Client: The target is the Fe-S cluster assembly protein HesB from Bacilli: MNITNEAIDFMKDALVEEEIKSVRICTEAGCCGPTLGLIVAAPEATDDVKDFNGLTFAVANDAEAMAENVTLDVESTEDGVSLVLRGLQQTC

The starting nanobody, numbered sequentially, is: EVQLVESGGGLVQPGGSLRLSCAASGGKIGNIDIGWFRQAPGKEREFVAAIKTRAGLKAYADSVKGRFTISADNSKNTAYLQMNSLKPEDTAVYYCAKLRRRLPEDWGQGTLVTVSS

The two are predicted to dock like this:
């Protein structure tokens, strides 16, 4: 899984008032089957934990395959900046 | 200024699923954080789930982790709570609210969820 510097900075800013400074990426139910979700939570024992410029980021064991070729990035729209998952395959 | 209206509650058997909706009006959902809370009879209102709608970052109470999923659809100006593997202990009135500095504001009327065999 790849994370851009822009996405790292965006998540750090979003967490500035949070006590937990770590994010887990996990599988979750989507409208078209399993997808990925970002959870503000401490890493779990089986997670693949990495530090990205001071942000703790944990990949849940069951999310590893789905996240392998996914890039977490930011996207600017007229409504502002949002996190996006690029390369996430969803057939719906 | 943003106003929230809950819907989607009902009667469901244990193990069943429901999806609650939290529709926003008077402003864009992408400018606020949303929380779901619930109150069972005779109990205090408790936190269920929250989402930072712009970042898509989520948080859950321990009692619902793995069973409930919060989401937001900015194009429909609506947040959702997907509730799977429902238990009788999930029986409550569910409320959505704006979160400001992690504190809930501007409660809706609530939507009743009853989990009973």
């Amino acid at each position: 899984m790849n994370i851009t510097n822009e996405a790292i900075d965006f998540m750090k800013d979003a967490l500035v008032e949070e006590e937990i400074k770590s994010v887990r990426i996990c599988t979750e139910a989507g409208c078209c089957g399993p997808t990925l979700g970002l959870i503000v939570a401490a890493p779990e024992a089986t997670d693949d934990v990495k530090d990205f410029n001071g942000l703790t980021f944990a990949v849940a064991n069951d999310a590893e395959a789905m996240a392998e070729n996914v890039t977490l990035d930011v996207e600017s729209t007229e409504d502002g900046v949002s996190l996006v998952l690029r390369g996430l395959q969803q057939t719906c | 200024e943003v106003q929230l209206v809950e819907s989607g509650g009902g009667l469901v058997q244990p193990g069943g699923s429901l999806r609650l909706s939290c529709a926003a009006s008077g402003g864009k959902i992408g400018n606020i954080d949303i929380g779901w809370f619930r109150q069972a009879p005779g109990k205090e209102r408790e936190f269920v789930a929250a989402i930072k709608t712009r970042a898509g970052l989520k948080a859950y109470a321990d009692s619902v982790k793995g069973r409930f999923t919060i989401s937001a659809d900015n194009s429909k100006n609506t947040a959702y709570l997907q509730m799977n593997s429902l238990k009788p202990e999930d029986t409550a009135v569910y409320y959505c609210a704006k979160l400001r500095r992690r504190l809930p504001e501007d409660w809706g009327q609530g939507t009743l969820v009853t989990v009973s065999s």

Consultant: All structures and binding changes here are computed predictions, not experimental observations.

Client: Take leucine in place of the binder's Ala55, which sits in the CDR2 loop against the target's Phe10. Is binding preserved?

Consultant: No, predicted binding is reduced. Leucine also reaches the target's Met11, Ala14 and Leu83, while the binder's Leu57 trades contact with Leu15 for Ile39. It may fill this hydrophobic patch at its neighbour's expense.

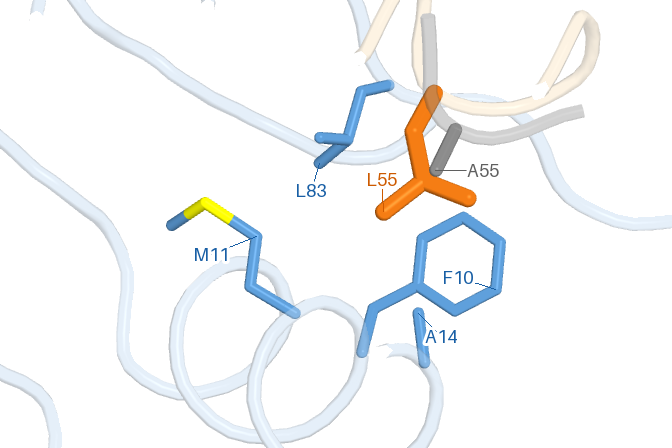
Leucine in place of Ala55 near Phe10, Met11, Ala14 and Leu83, with the old side chain gray, the new one orange and target residues blue. Each close-up shows one of several predicted models, with close polar atoms joined by dashes; the text follows the consensus of the predictions, so the two can differ.

Client: Consider tryptophan in place of Arg54, glycine in place of Arg101 and lysine in place of Arg102. Arg54 touches the target's Val81 and hydrogen-bonds to its Asp79 backbone; the CDR3 arginines form salt bridges with its Glu17 and Glu18, respectively. Would this variant beat the running best?

Consultant: Probably not; they're predicted to be even. Tryptophan moves onto the target's Phe10 and Ala14, and both CDR3 salt bridges disappear. The new packing may offset the losses.

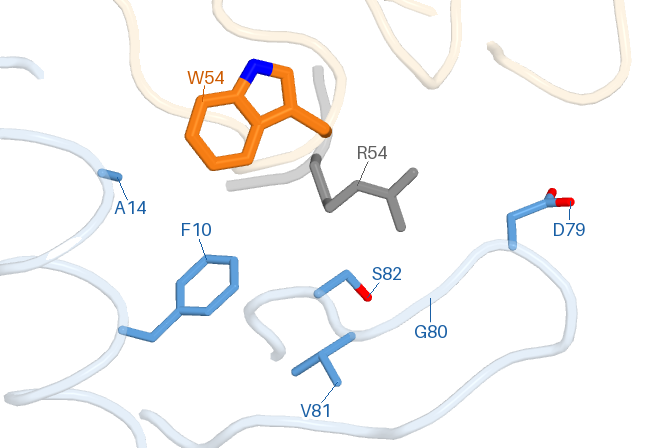
Tryptophan in place of Arg54, with target residues Phe10, Ala14, Asp79 and Val81.

Client: Imagine tyrosine in place of Arg54, histidine in place of Arg101 and methionine in place of Leu57, which nestles among the target's Leu15, Val23, Leu38 and Val40. How would affinity compare?

Consultant: Predicted affinity is roughly unchanged. Tyrosine lies against the target's Phe10 and Ala14 and makes a backbone hydrogen bond with Leu83. Methionine loses Val23, and histidine hydrogen-bonds to Glu17. Gains and losses seem to cancel.

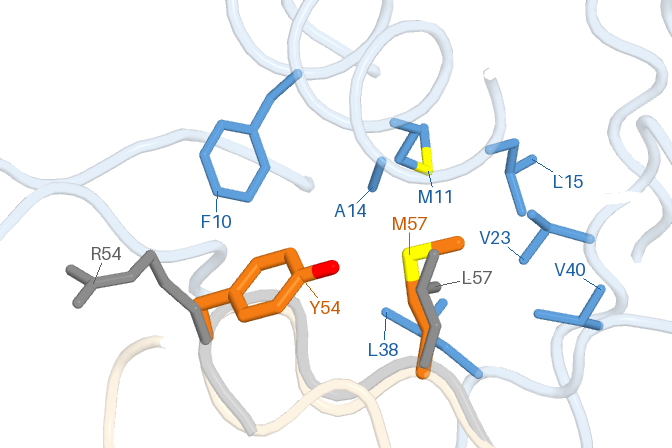
Methionine in place of Leu57 and tyrosine in place of Arg54, with target residues Phe10, Ala14, Leu15 and Val23.

Client: Tighter or looser with methionine in place of Leu57 and histidine in place of Arg101 again, plus threonine in place of Ala55, beside the target's Phe10?

Consultant: Looser, in the model. Threonine adds the target's Leu83, methionine swaps Val23 for Met11, and histidine only grazes Glu17. A hydroxyl may suit this greasy patch poorly, though threonine isn't tested alone.

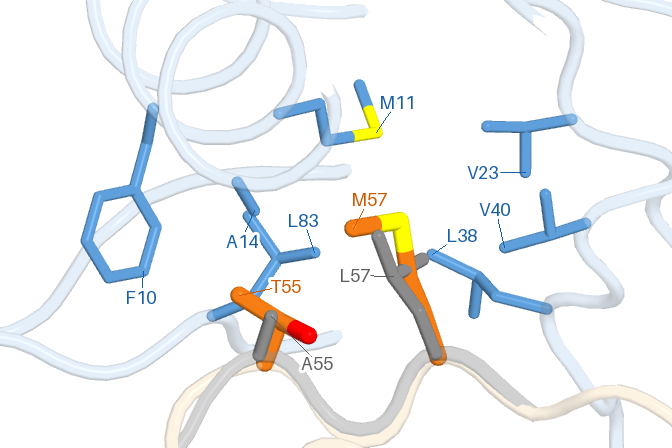
Methionine in place of Leu57 and threonine in place of Ala55, with target residues Phe10, Met11, Val23 and Leu83.

Client: Is binding preserved with leucine in place of Gly30, a CDR1 residue with no steady hold on the target?

Consultant: Preserved and improved, by prediction, so this becomes the running best. Leucine only brushes the target's Asp79, which explains little. Replacing a flexible glycine may steady the loop.

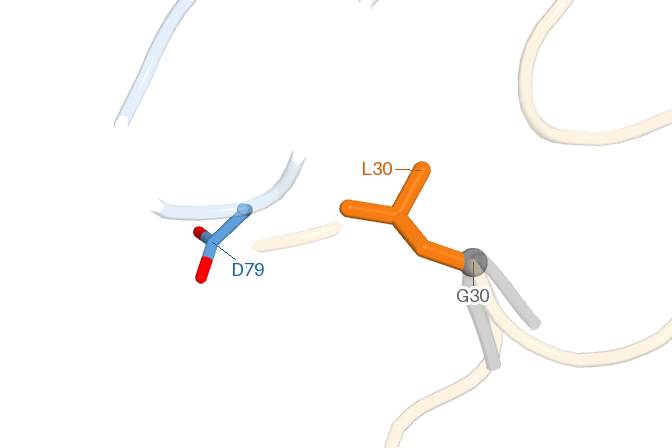
Leucine in place of Gly30, with the target's Asp79.

Client: With Leu30 carried forward, take threonine in place of Lys28, tyrosine in place of Lys52 and phenylalanine in place of Ala55. The lysines pair with the target's Asp79 and Glu18, respectively, and Ala55 meets its Phe10. Would that beat the running best?

Consultant: It's predicted to fall far short, with no reliable binding arrangement. Losing the salt bridges or crowding CDR2 with rings could each be responsible.

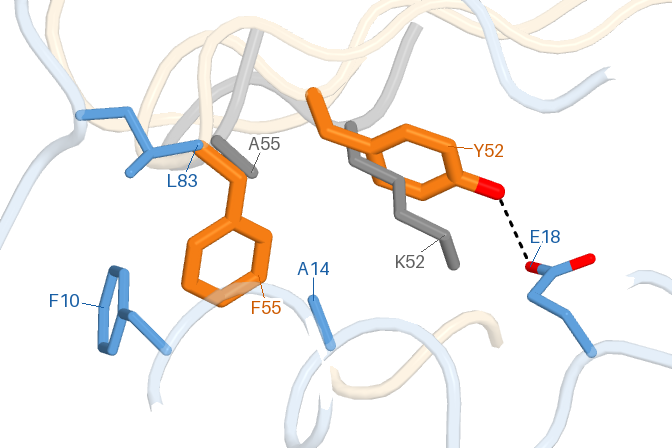
Phenylalanine in place of Ala55 and tyrosine in place of Lys52, with target residues Phe10, Ala14, Glu18 and Leu83.

Client: Imagine only tyrosine in place of Arg54, which now hydrogen-bonds to the target's backbone at Asp79 and Leu83. How does affinity compare?

Consultant: Predicted affinity is much lower. Tyrosine rests on the target's Phe10 and Ala14 but makes neither bond. Its earlier tolerance came with companion edits and without Leu30, so context apparently matters.

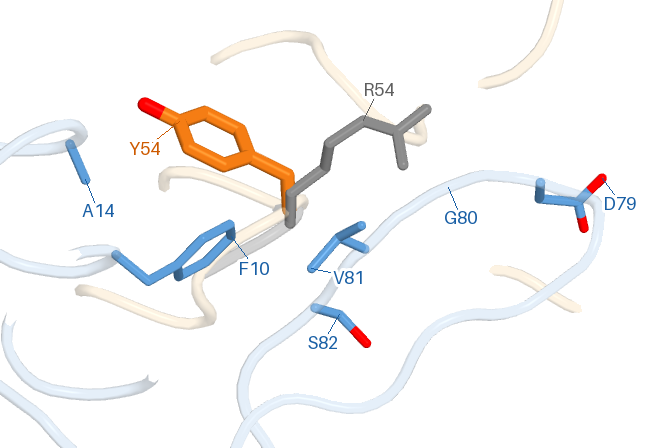
Tyrosine in place of Arg54, with target residues Phe10, Ala14 and Asp79.

Client: Next come methionine in place of Arg54, tyrosine in place of Gly56 and leucine in place of Lys58. Arg54 has those backbone bonds, and Gly56 skims the target's Leu38. Lys58 pairs with the target's Glu28, touches Ile39 and bonds backbone to backbone with Leu38 and Val40. Tighter or looser?

Consultant: Far looser, the model suggests, and it can't place the binder confidently. Methionine and leucine lack the charged tips of the residues they replace, a plausible cost on this acidic target, but tyrosine's bulk could also contribute.

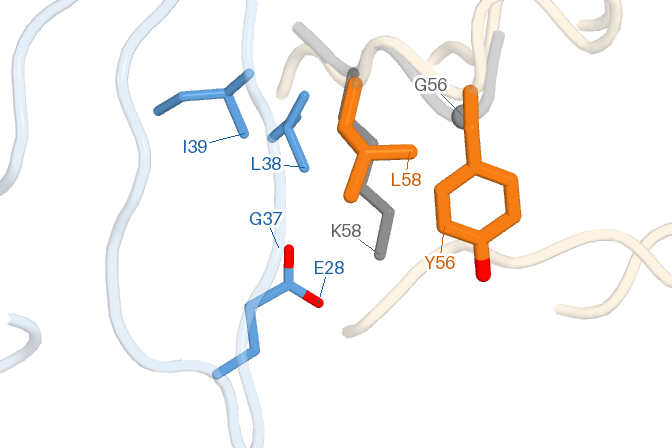
Leucine in place of Lys58 and tyrosine in place of Gly56, with target residues Glu28, Leu38 and Ile39.

Client: Is binding preserved with isoleucine in place of Ala55, leucine in place of Gly56 and threonine in place of Arg101? The old residues touch the target's Phe10, Leu38 (faintly) and Glu17, respectively.

Consultant: Yes, and predicted to improve, making this the running best. Ile55 contacts the target's Phe10, Met11, Ala14, Leu15 and Leu83, while Leu56 covers Leu83 and Val84. The binder's Leu57 gains Ile20 and Ile39, and Thr101 hardly reaches Glu18. Burying more hydrophobic surface between the target's helix and strand probably helps, though the edits share the credit.

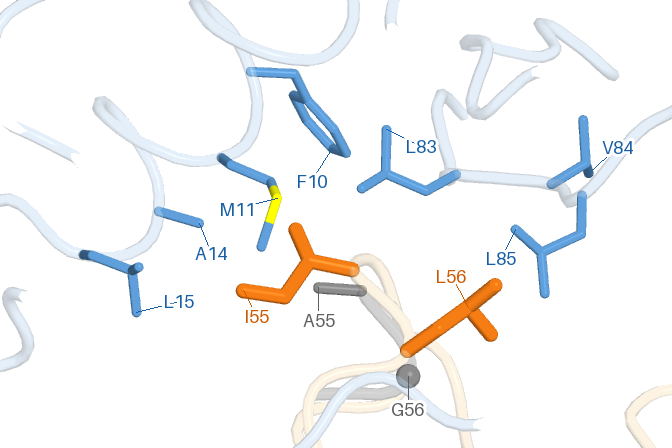
Isoleucine in place of Ala55 and leucine in place of Gly56, with target residues Phe10, Met11, Leu15, Leu83 and Val84.

Client: Keeping those, consider proline in place of Lys28, tyrosine in place of Lys52 and leucine in place of Ile55. The lysines still pair with the target's Asp79 and Glu18, and Ile55 fills that hydrophobic patch. Would this beat the running best?

Consultant: No, it's expected to fall far short, and no dependable complex emerges. Again both lysines are gone, which suggests their salt bridges matter without isolating either.

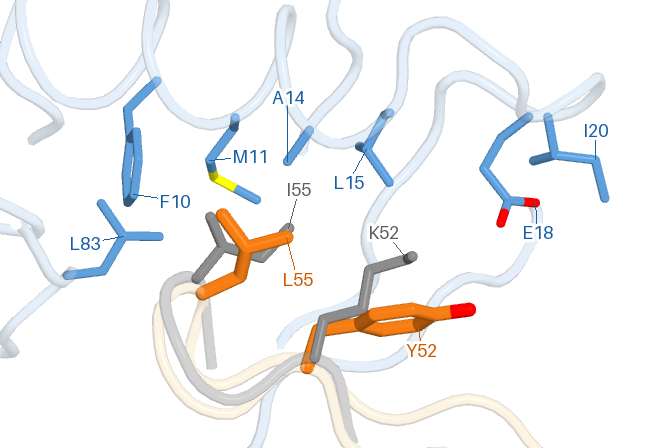
Leucine in place of Ile55 and tyrosine in place of Lys52, with target residues Phe10, Leu15, Glu18 and Leu83.

Client: Imagine lysine in place of Arg54, valine in place of Leu56 and lysine in place of Arg102. Arg54 now touches the target's Phe10 and bonds to its backbone at Asp79, Val81 and Leu83. Leu56 covers the target's Leu83 and Val84, and Arg102 pairs with its Glu18. How would affinity compare?

Consultant: Much lower by prediction, with the binder's position uncertain. Charge is conserved, so shape may matter: lysine lacks arginine's broad hydrogen-bonding head, and valine is shorter than leucine.

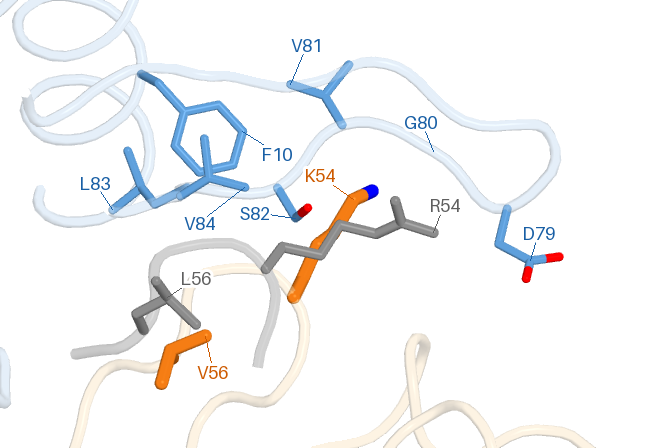
Lysine in place of Arg54 and valine in place of Leu56, with target residues Asp79, Val81, Leu83 and Val84.

Client: Tighter or looser with lysine in place of Arg54 again, plus tyrosine in place of Leu30 and methionine in place of Ala59? Leu30 grazes the target's Asp79 and Ser82; Ala59 rests on its Val40.

Consultant: Far looser in the prediction, with no convincing fit. Lys54 is the common suspect, although either larger side chain could crowd the interface.

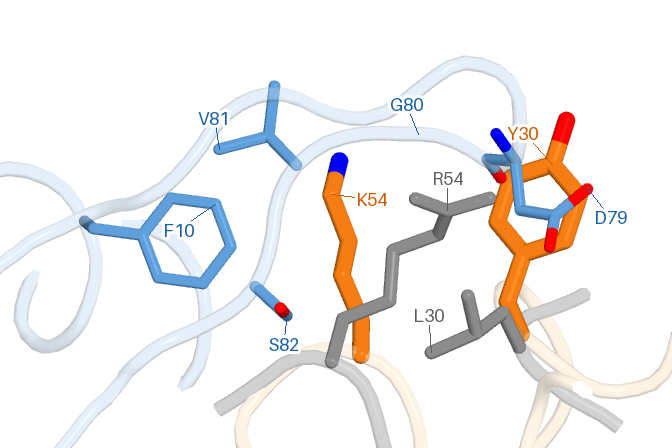
Lysine in place of Arg54 and tyrosine in place of Leu30, with target residues Asp79, Val81 and Ser82.

Client: Is binding preserved with just leucine in place of Ile55, which touches the target's Phe10, Met11, Ala14, Leu15 and Leu83?

Consultant: No, modelled binding drops. Leucine loses the target's Met11 and Leu15; the binder's Leu56 lets go of Val84, and Leu57 of Ile20 and Ile39. These side chains are isomers, so the patch seems to select for shape.

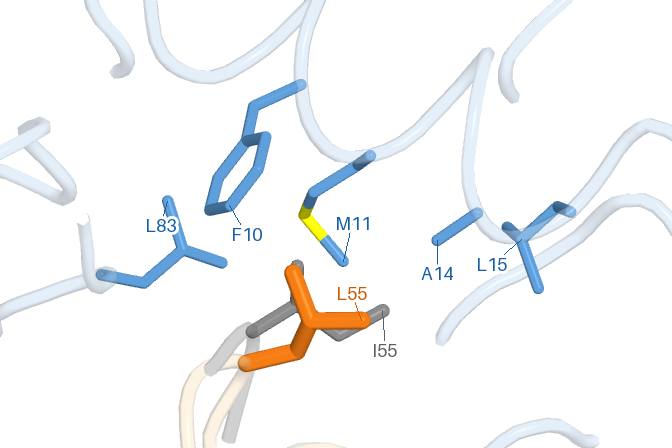
Leucine in place of Ile55, with target residues Phe10, Met11, Ala14, Leu15 and Leu83.

Client: Would glutamate in place of Arg102, the salt-bridge partner of the target's Glu18, beat the running best?

Consultant: It's predicted to fall far short. The new negative charge sits near Glu18, and the binder's Ile55 loses the target's Met11. Turning attraction into repulsion is a plausible cost in this setting.

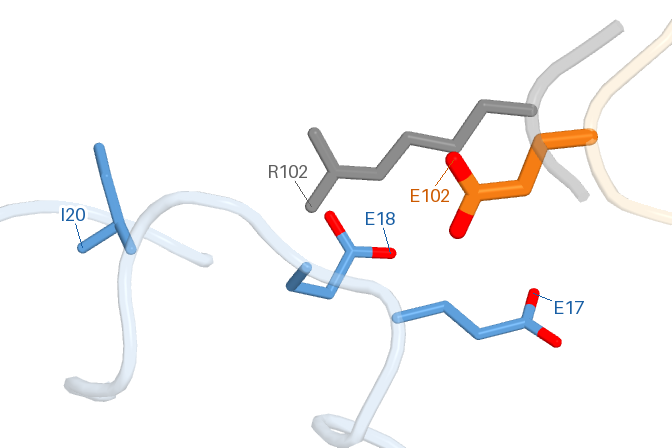
Glutamate in place of Arg102, with target residues Glu17, Glu18 and Ile20.

Client: Imagine glycine in place of Arg54, with its contacts to the target's Phe10 and backbone. How would affinity compare?

Consultant: Predicted affinity is much lower, and no trustworthy arrangement is found. Glycine removes the side chain and adds flexibility, probably costing CDR2 an anchor.

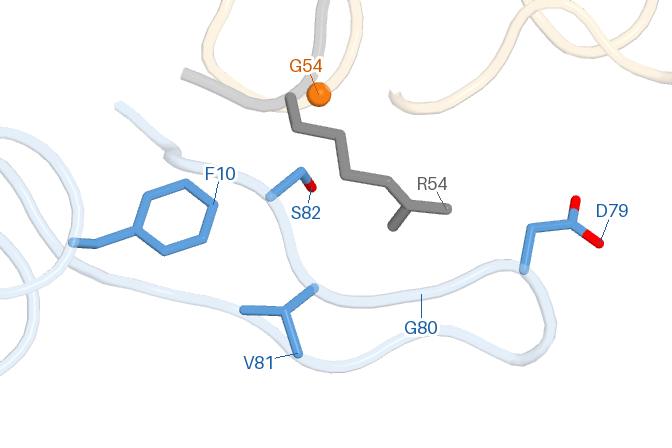
Glycine in place of Arg54, with target residues Phe10, Asp79 and Val81.

Client: And tyrosine in place of that same Arg54, now alongside Ile55 and Leu56? Tighter or looser?

Consultant: Far looser, as computed, without a well-defined complex. A ring apparently can't replace arginine's bonds to the target's loop around Asp79 here.

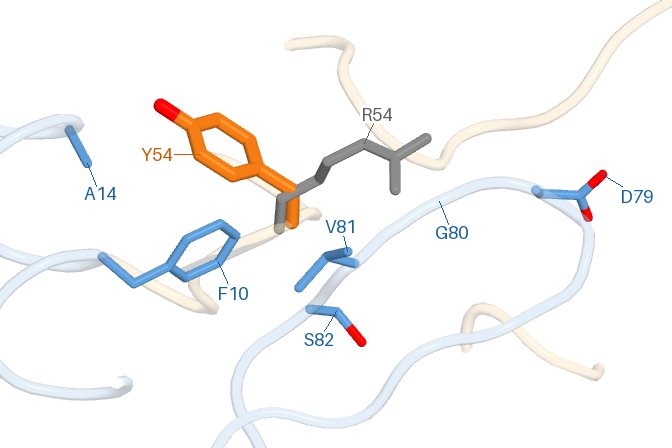
Tyrosine in place of Arg54, with target residues Phe10, Ala14, Asp79 and Val81.

Client: Take proline in place of Thr53, arginine in place of Thr101 and glutamate in place of Arg102. Thr53 has no steady target contact; Thr101 brushes the target's Glu18, and Arg102 pairs with it. Is binding preserved?

Consultant: Preserved and improved in the model, so this is the new running best. Neither Pro53 nor Arg101 holds the target steadily, Glu102 lies against the like-charged Glu18, and the binder's Arg54 gains the target's Ser82. The contacts don't explain the improvement. Proline may stiffen CDR2, and Arg101 may offset the charge that alone fared so poorly.

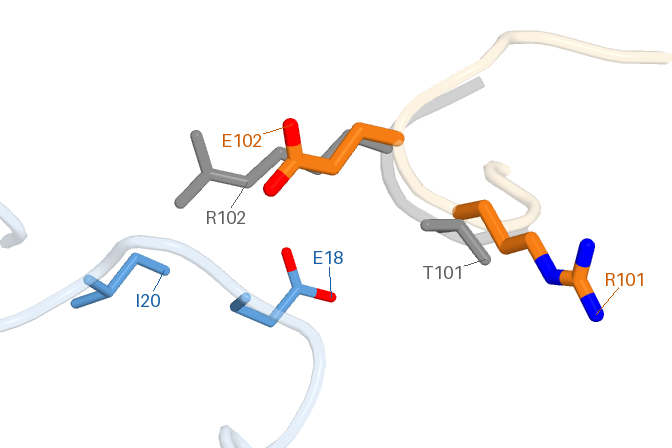
Glutamate in place of Arg102 and arginine in place of Thr101, with target residues Glu18 and Ile20.

Client: From there, consider tryptophan in place of Arg54, isoleucine in place of Lys58 and tyrosine in place of Glu102. Arg54 grips the target's backbone, Lys58 pairs with its Glu28, and Glu102 abuts its Glu18. Would that beat the running best?

Consultant: No, it's predicted to fall far short, with no credible docking. Any relief of repulsion at Glu18 is presumably outweighed by losing CDR2's charged anchors.

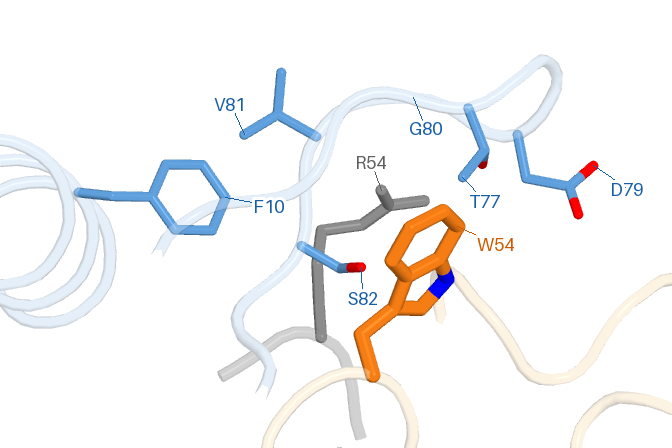
Tryptophan in place of Arg54, laid onto the earlier design's pose, with target residues Phe10, Asp79 and Val81.

Client: Imagine isoleucine in place of Lys28, valine in place of Ile55 and glycine in place of Leu56. Lys28 pairs with the target's Asp79, Ile55 fills the patch around its Phe10, and Leu56 covers its Leu83 and Val84. How would affinity compare?

Consultant: Much lower, by prediction. Ile28 touches the target's Asp79 without a salt bridge, Val55 misses Met11 and Leu15, and Gly56 merely skims Leu38. Lost packing and lost charge pairing probably both contribute.

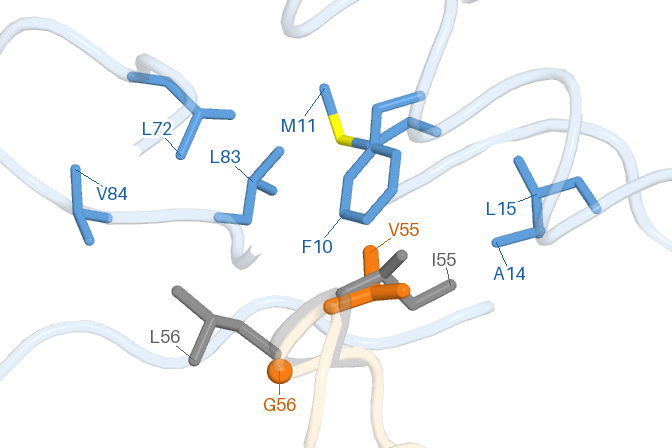
Valine in place of Ile55 and glycine in place of Leu56, with target residues Met11, Leu15, Leu83 and Val84.

Client: Which design is best overall?

Consultant: The one carrying Leu30, Pro53, Ile55, Leu56 and Glu102, with Arg101 restored. It has a confidently modelled interface and is predicted to bind far better than the start: EVQLVESGGGLVQPGGSLRLSCAASGGKILNIDIGWFRQAPGKEREFVAAIKPRILLKAYADSVKGRFTISADNSKNTAYLQMNSLKPEDTAVYYCAKLRRELPEDWGQGTLVTVSS

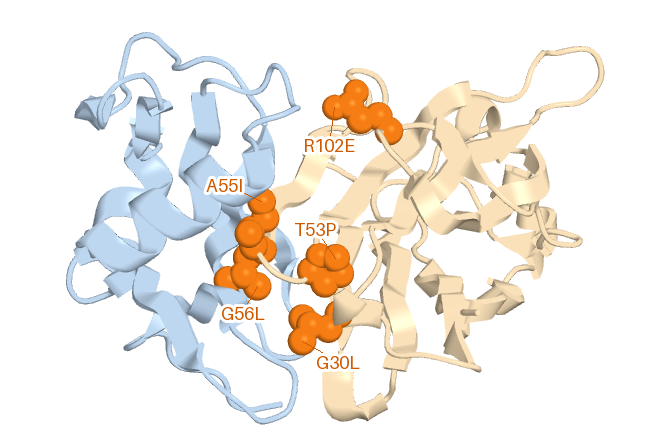
The whole final complex, with the target pale blue, the binder pale orange and side chains differing from the start as orange spheres.

Client: What does this target want from a binder?

Consultant: The predictions favor a hydrophobic CDR2 flanked by positive charges. The binder's Ile55 fits between the target's Phe10 helix and Leu83, Leu56 covers its Leu83 and Val84, and Leu57 sits among its Leu15, Val23, Leu38 and Val40. In the improved designs, position 54 needs arginine, bonding to the target's backbone at Asp79 and Val81.

They also favor keeping the binder's Lys28, Lys52 and Lys58 opposite the target's Asp79, Glu18 and Glu28, though none is tested alone, along with Lys58's backbone pairing to the target's strand. Leucine beats glycine at binder position 30, perhaps by steadying CDR1.

They argue against leucine at binder position 55, against replacing Arg54 once Leu30 is present, and against glutamate at 102 on its own; that edit is favored only together with Pro53 and Arg101.